Substitutions in a minibinder against a RelE/ParE family toxin

The target was a type II toxin-antitoxin system RelE/ParE family toxin from Campylobacterales.

Target sequence: MVWNVEFVNEKAKSEFVELPQELLARGTRIIELLERKGNAVGEPHTKNIGDGLFEIRIKASNRIARSIYCYEVNKRIIVLLTFIKKSNKIPKNMLDLAKIKGF

Starting binder sequence: EDEEDIVEVEYDPSDPAEAERLRRFAYLALILFQDEFSEEEINFIKRNALAMRFNKRTLIASIRFRDEDGEEVVVRMKVDPDFLDLLRALQ

Structure prediction before any mutation:
């Protein structure tokens, strides 16, 4: 049984394929798991993050990349974006962030 | 001629699908700004989101949400042009 993994646009594809080599290799293996198992993959490789969105967690050394994806009809998985998680060393006040992040 | 550069995602509290769509789009707009928002902040904003607007000309996405004190607050961010693709794909 095969699921089709697609990218929503060229930017989403570029974000993924341009990951550093170690992250790209691990991410590609998780995509291969998704192609075979779809929604049966689960943690630790994928997680339901709610609202119809899922994430692929790609860990290598001290870096984490995340790909956000959704499911469509006919066993299609659509990758929406990919990014490397940055360290959040100091939590910020929610109110201060919301009021000063105009642009 | 009427030219609309704004895509607005409206929240209807009686329609769970529209609320889910608003939270989904708010999340996708915010997650790209990791230097500005922690995951906890992103989840709080999306869960309390009231409306979202996207201006195709300026590329500014705006999320109006209710803060912990019950006040309405707007956060604005300039997103990539491809954000419209996400809006159209996920409706």

All structures and binding effects were computed, and none was measured experimentally.

1. Relative to the starting design, the first parent, D35->P made a poorer predicted binder. Binder loop residue D35 had formed a salt bridge with target K86, whereas proline only grazed target I90. Neighbouring binder Q34 lost its packing against target F83 and its hydrogen bonds to the backbone of I84 and K86, suggesting a loop sensitive to the shape of residue 35.

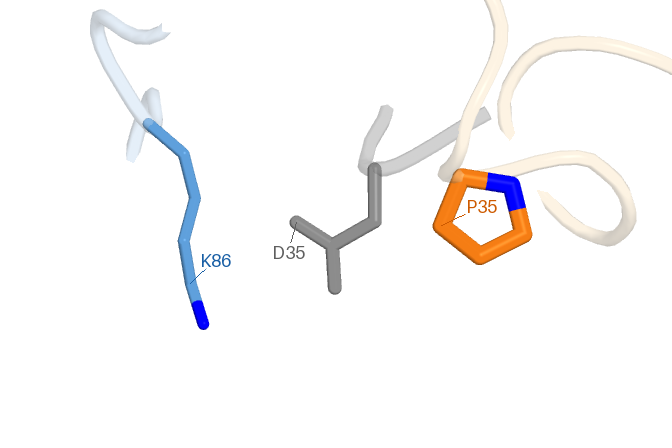
D35->P, with the old side chain in gray, the new one in orange and target K86 in blue. Only one of the repeated predictions is pictured each time, with dashes for its possible hydrogen bonds; the discussion ignores those that don't recur across predictions.

2. M52->F left predicted affinity about as it was and was not kept. Neither side chain at this position in the binder's second strand made steady contact with the target.

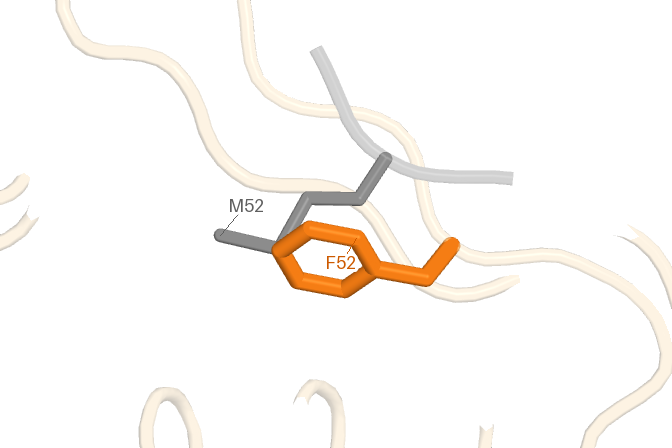
M52->F, with no target residue near enough to draw.

3. Mutant E20->A behaved in the predictions much like the parent, which was retained. Alanine in the binder's first helix still touched target D51 and removed a close pairing of negative charges. Any relief may have been offset by binder Q34 and K46 losing hydrogen bonds to the target backbone at K86 and I49.

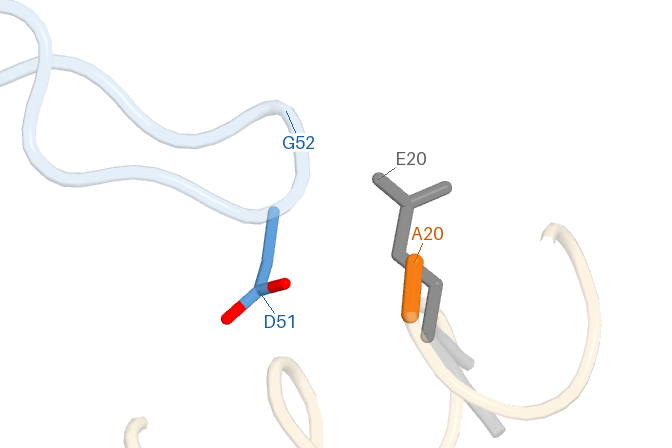
E20->A beside target D51 and G52.

4. L32->Q/E36->Q left the modelled hold on the target roughly unchanged, and the parent stayed. Binder residue 32, in the first helix, lost contact with target L81, while loop residue 36 brushed target K92 instead of L97. Binder D35 lost its salt bridge to target K86, so that bridge appeared dispensable, although new contacts elsewhere may have compensated.

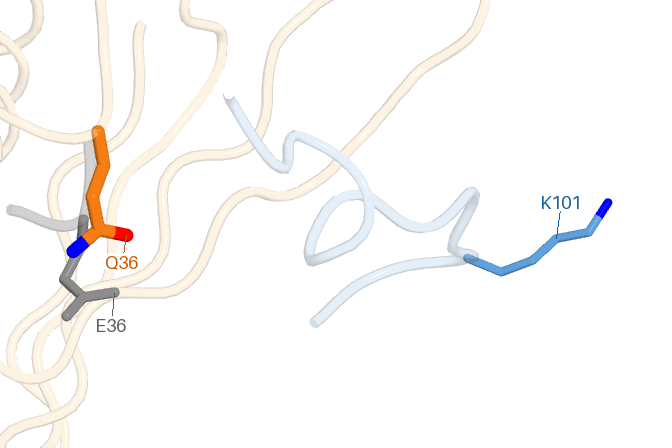
E36->Q with target K101.

5. Predicted binding deteriorated after D67->M/L86->A, and the pair was dropped. Methionine in the binder's third strand settled against target M94, but alanine in the third helix hardly reached target V8 and L80, where leucine had packed. Lost hydrophobic contact was a plausible cause, though neither substitution was tested alone.

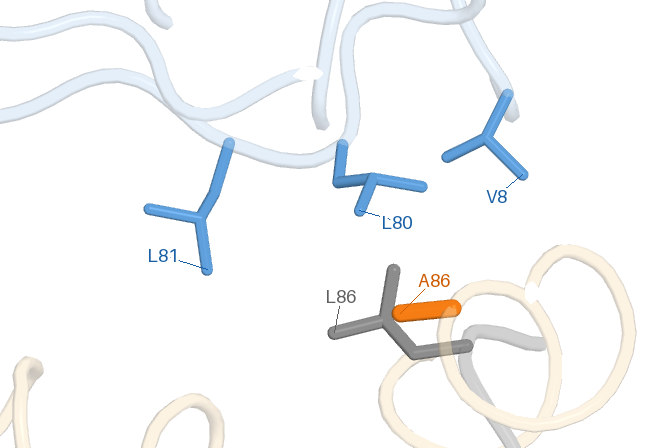
L86->A facing target V8, L80 and L81.

6. Compared with the parent, E20->I/D35->Y gave a poorer predicted binder and was set aside. Isoleucine kept contact with target D51 without the charge repulsion, and tyrosine exchanged the salt bridge to target K86 for packing against I90. As with proline at 35, binder Q34 lost its hydrogen bonds to the target backbone, again suggesting a disturbed loop.

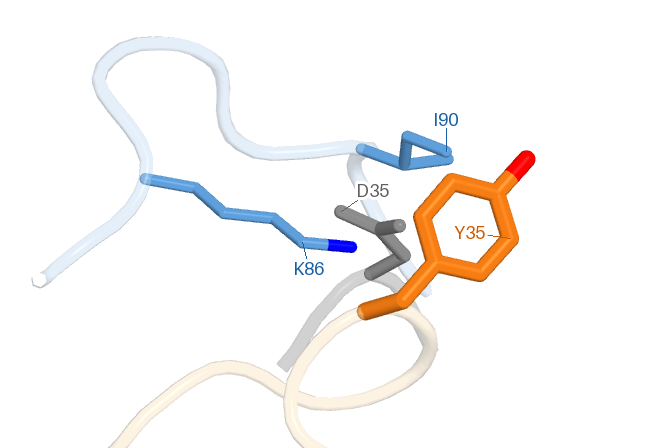
D35->Y near target K86 and I90.

7. E36->Q/E39->D/K46->R improved predicted affinity, and this mutant became the parent. In the binder's second helix, D39 preserved the salt bridges to target R66 and K85, and R46 preserved the bridge to target D51 and the hydrogen bond to the I49 backbone. Binder Q36 had no steady contact. Elsewhere, binder Y27 gained target I68, while binder L32 lost target L81 and D35 its salt bridge. No single substitution could be credited.

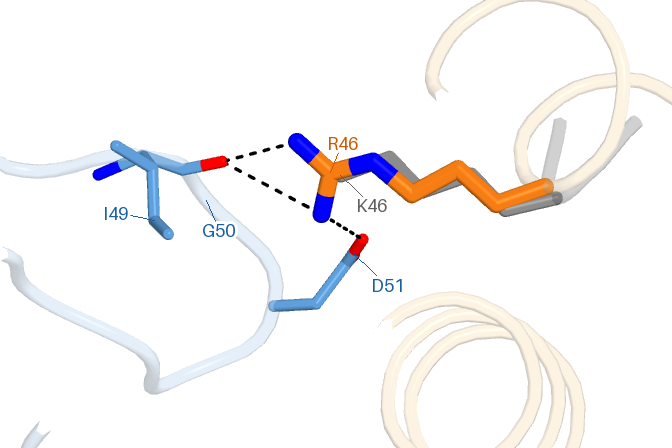
K46->R alongside target I49, G50 and D51.

8. Mutant F25->W behaved as an improved binder in the predictions and was carried forward. Neither ring at this first-helix position touched the target steadily, and binder L28 and V73 lost contact with target L80 and K99, respectively. The contacts did not explain the gain.

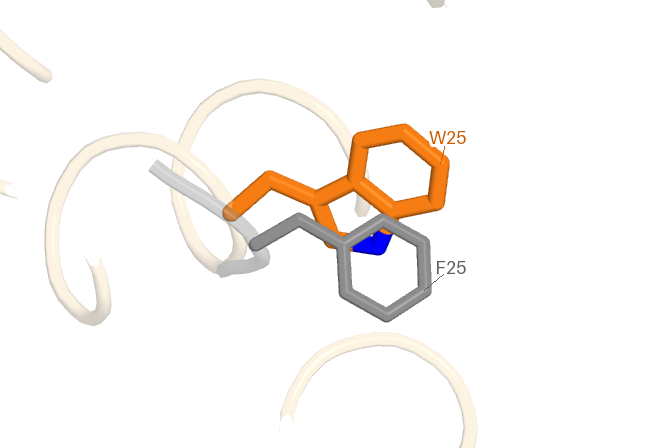
F25->W, with no target residue within drawing range.

9. Y27->L/Q36->E left the computed hold far looser than the parent's and was rejected. In the binder's first helix, leucine still met target I49 and L53 but no longer reached I68. Binder E20 also lost contact with target D51, and R24 its hydrogen bond to that backbone. Since binder residue 36 lay against target L95 either way, losing the large aromatic ring seemed the likelier cause, though the restored charge could have contributed.

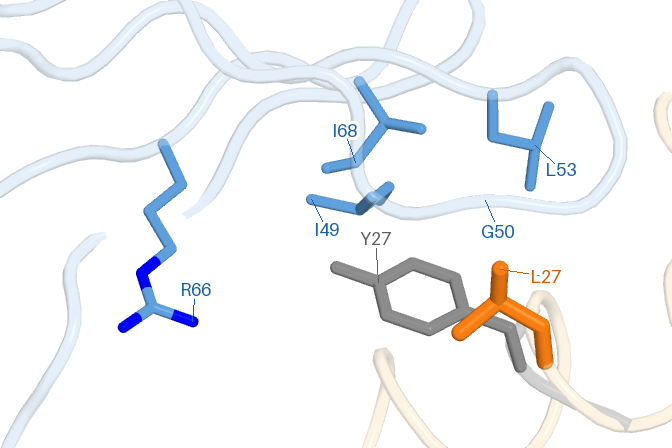
Y27->L among target I49, L53, R66 and I68.

10. Predicted binding remained comparable after Q91->N, which was not adopted. The binder's last residue had no lasting target contact with either amide side chain.

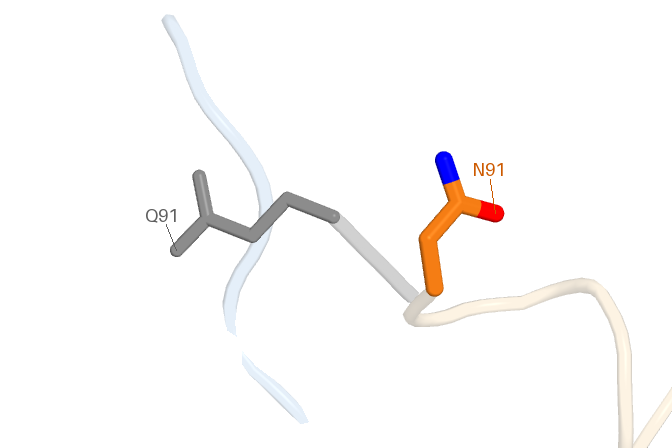
Q91->N, with the old binder laid onto the new pose and no target residue close enough to show.

11. Relative to the parent, I45->L/V75->L/D85->Y made a far poorer predicted binder and was discarded. Binder D85, in the third helix, had hydrogen-bonded to target N9, whereas binder V75 had only grazed target L97 and I45 had lacked steady contact. The mutant could not be placed reliably on the target, so its contacts and the cause remained uncertain.

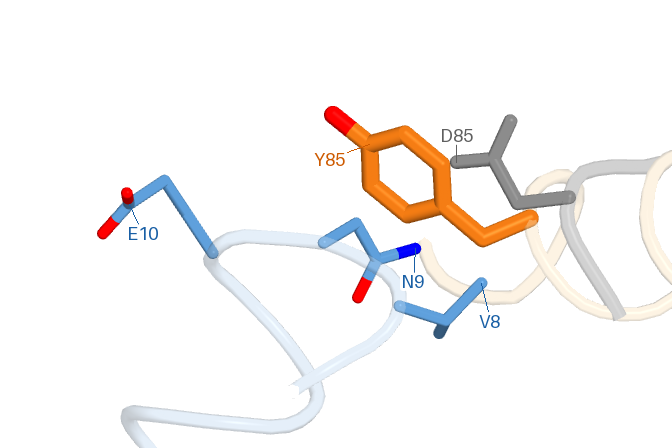
D85->Y near target V8, N9 and E10, with the mutant laid onto the parent's pose.

12. R23->K/L32->F/L90->V weakened predicted affinity and was not kept. Lysine in the binder's first helix still touched target D51 but lacked arginine's salt bridge. Phenylalanine found no steady partner, and valine near the binder's end added target L80 to the contact with C70. The missing bridge was one possible cause, as equal charge does not guarantee equal reach or geometry.

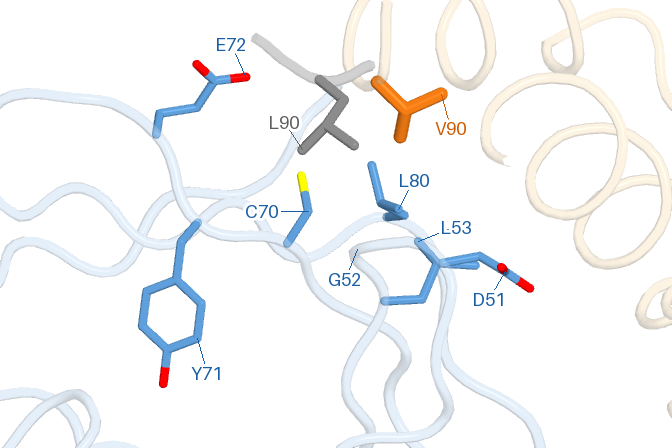
L90->V with nearby target residues including L53, C70 and L80.

13. Mutant R23->S was predicted to be a compromised binder, so arginine stayed. Serine hydrogen-bonded to target D51 but could not form a salt bridge. Together with the lysine mutant, this single substitution suggested that the bridge mattered and that a neutral hydrogen bond could not replace it.

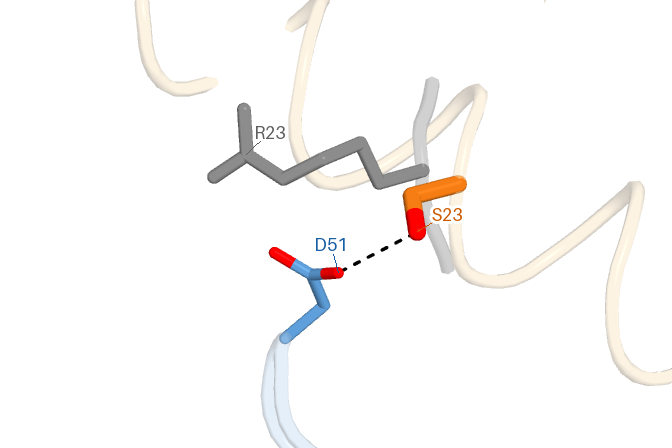
R23->S opposite target D51.

14. R76->K/D85->P left the modelled hold far looser, and the parent stood. Binder R76, in the fourth strand, had only skimmed target M94 and A98, while binder D85 had bonded to target N9. No dependable pose emerged for the mutant. Proline lacks the carboxylate and could also have disrupted the third helix, but its effect was not isolated.

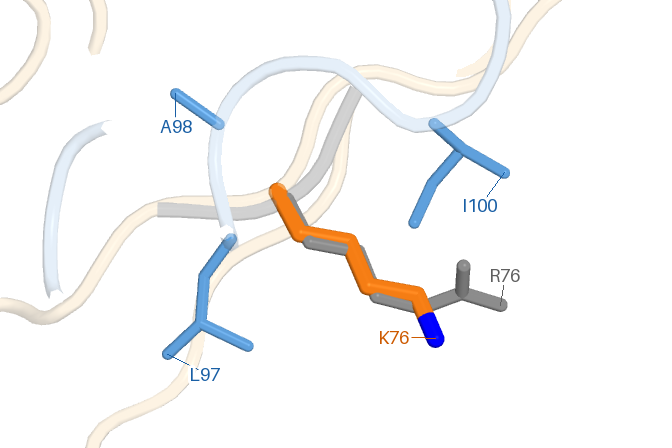
R76->K near target L97, A98 and I100, with the mutant laid onto the parent's pose.

15. Predicted binding deteriorated sharply after F65->M/D85->K/L86->W, and the mutant was dropped. Binder F65 had made no steady target contact, and binder L86 had rested against target L80. Again the new pose was unreliable. Tryptophan may have been too bulky, but every mutant replacing binder D85 had fared this way, which implicated that aspartate without proving its role.

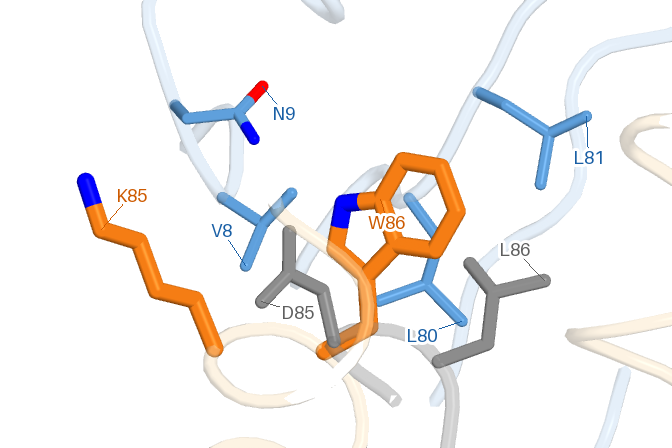
D85->K/L86->W with target V8, N9, L80 and L81.

16. Against the parent, D35->E/E72->S made a poorer predicted binder and was not adopted. Binder D35 had only brushed target N88 and K89, whereas the longer glutamate formed a salt bridge with target K86. Binder residue 72 had no steady contact in either form, and binder D85 lost its packing against target N9. The contacts offered no clear explanation, but restoring the bridge was not enough to help.

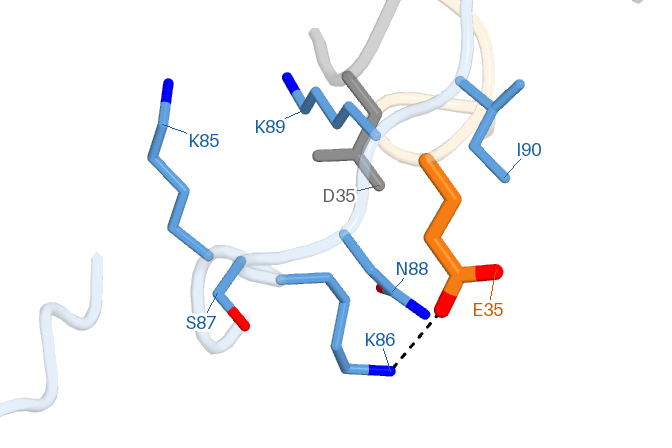
D35->E beside the target stretch from K85 to I90.

17. D69->N/V73->R improved predicted affinity and was kept. Neither binder position had held a steady contact in the parent. Now loop residue N69 lightly touched target L95, and R73 in the fourth strand lay against target A98. The pose shifted, with binder Q34 regaining its hydrogen bond to the target K86 backbone, F44 meeting target M94 and D85 losing its packing against target N9. The gain may have come from either substitution or from the repositioning they produced together.

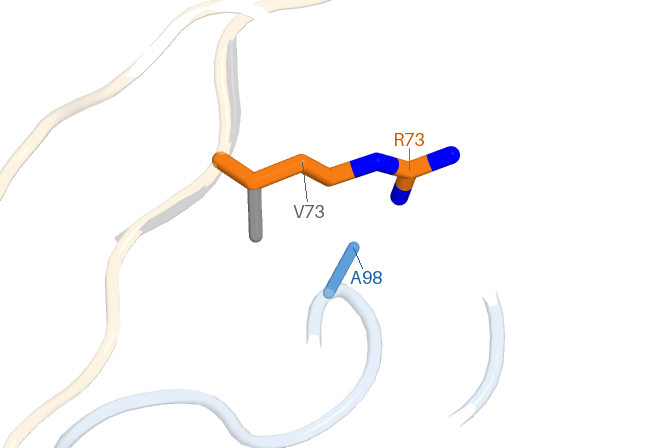
V73->R near target A98, with the old binder laid onto the new pose.

This last mutant was the best design overall. It carried F25->W/E36->Q/E39->D/K46->R/D69->N/V73->R and was predicted to bind far better than the starting design, with a confidently modelled interface.

Final binder sequence: EDEEDIVEVEYDPSDPAEAERLRRWAYLALILFQDQFSDEEINFIRRNALAMRFNKRTLIASIRFRDENGEERVVRMKVDPDFLDLLRALQ

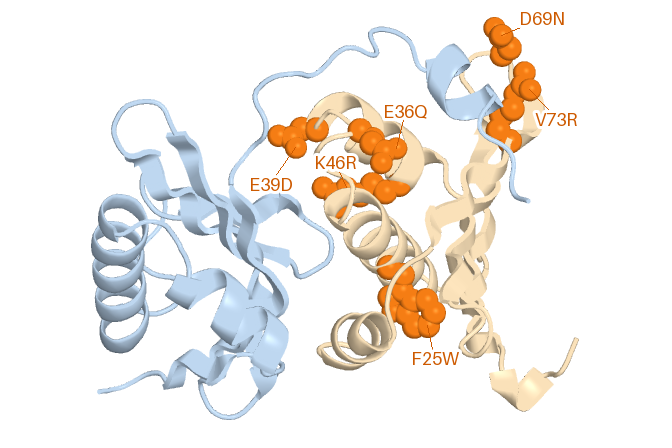
The whole final complex, with the target in pale blue, the binder in pale orange and side chains differing from the start as orange spheres.

The predictions favored a binder whose first helix covered the target's hydrophobic strands, with aromatic Y27 on target I49, L53 and I68, and aliphatic L28 and I31 on target L53, L81 and F83. They favored arginines at binder positions 23 and 46 around target D51, and an acid at 39 facing target R66. Binder Q34 hydrogen-bonded to the target backbone, with a short aspartate preferred beside it at 35. In the third helix, the preferred arrangement placed D85 against target N9, L86 against target L80 and acids near target K11. Tryptophan at binder position 25 helped without steady contact, whereas the other retained substitutions were supported only in groups.

The predictions argued against replacing binder R23 or D35 and, on the evidence of combined substitutions, against shrinking Y27, greatly resizing L86 or replacing D85. Relieving the charge repulsion at binder E20 brought no predicted gain, nor did the substitutions at the noncontacting positions 52 and 91.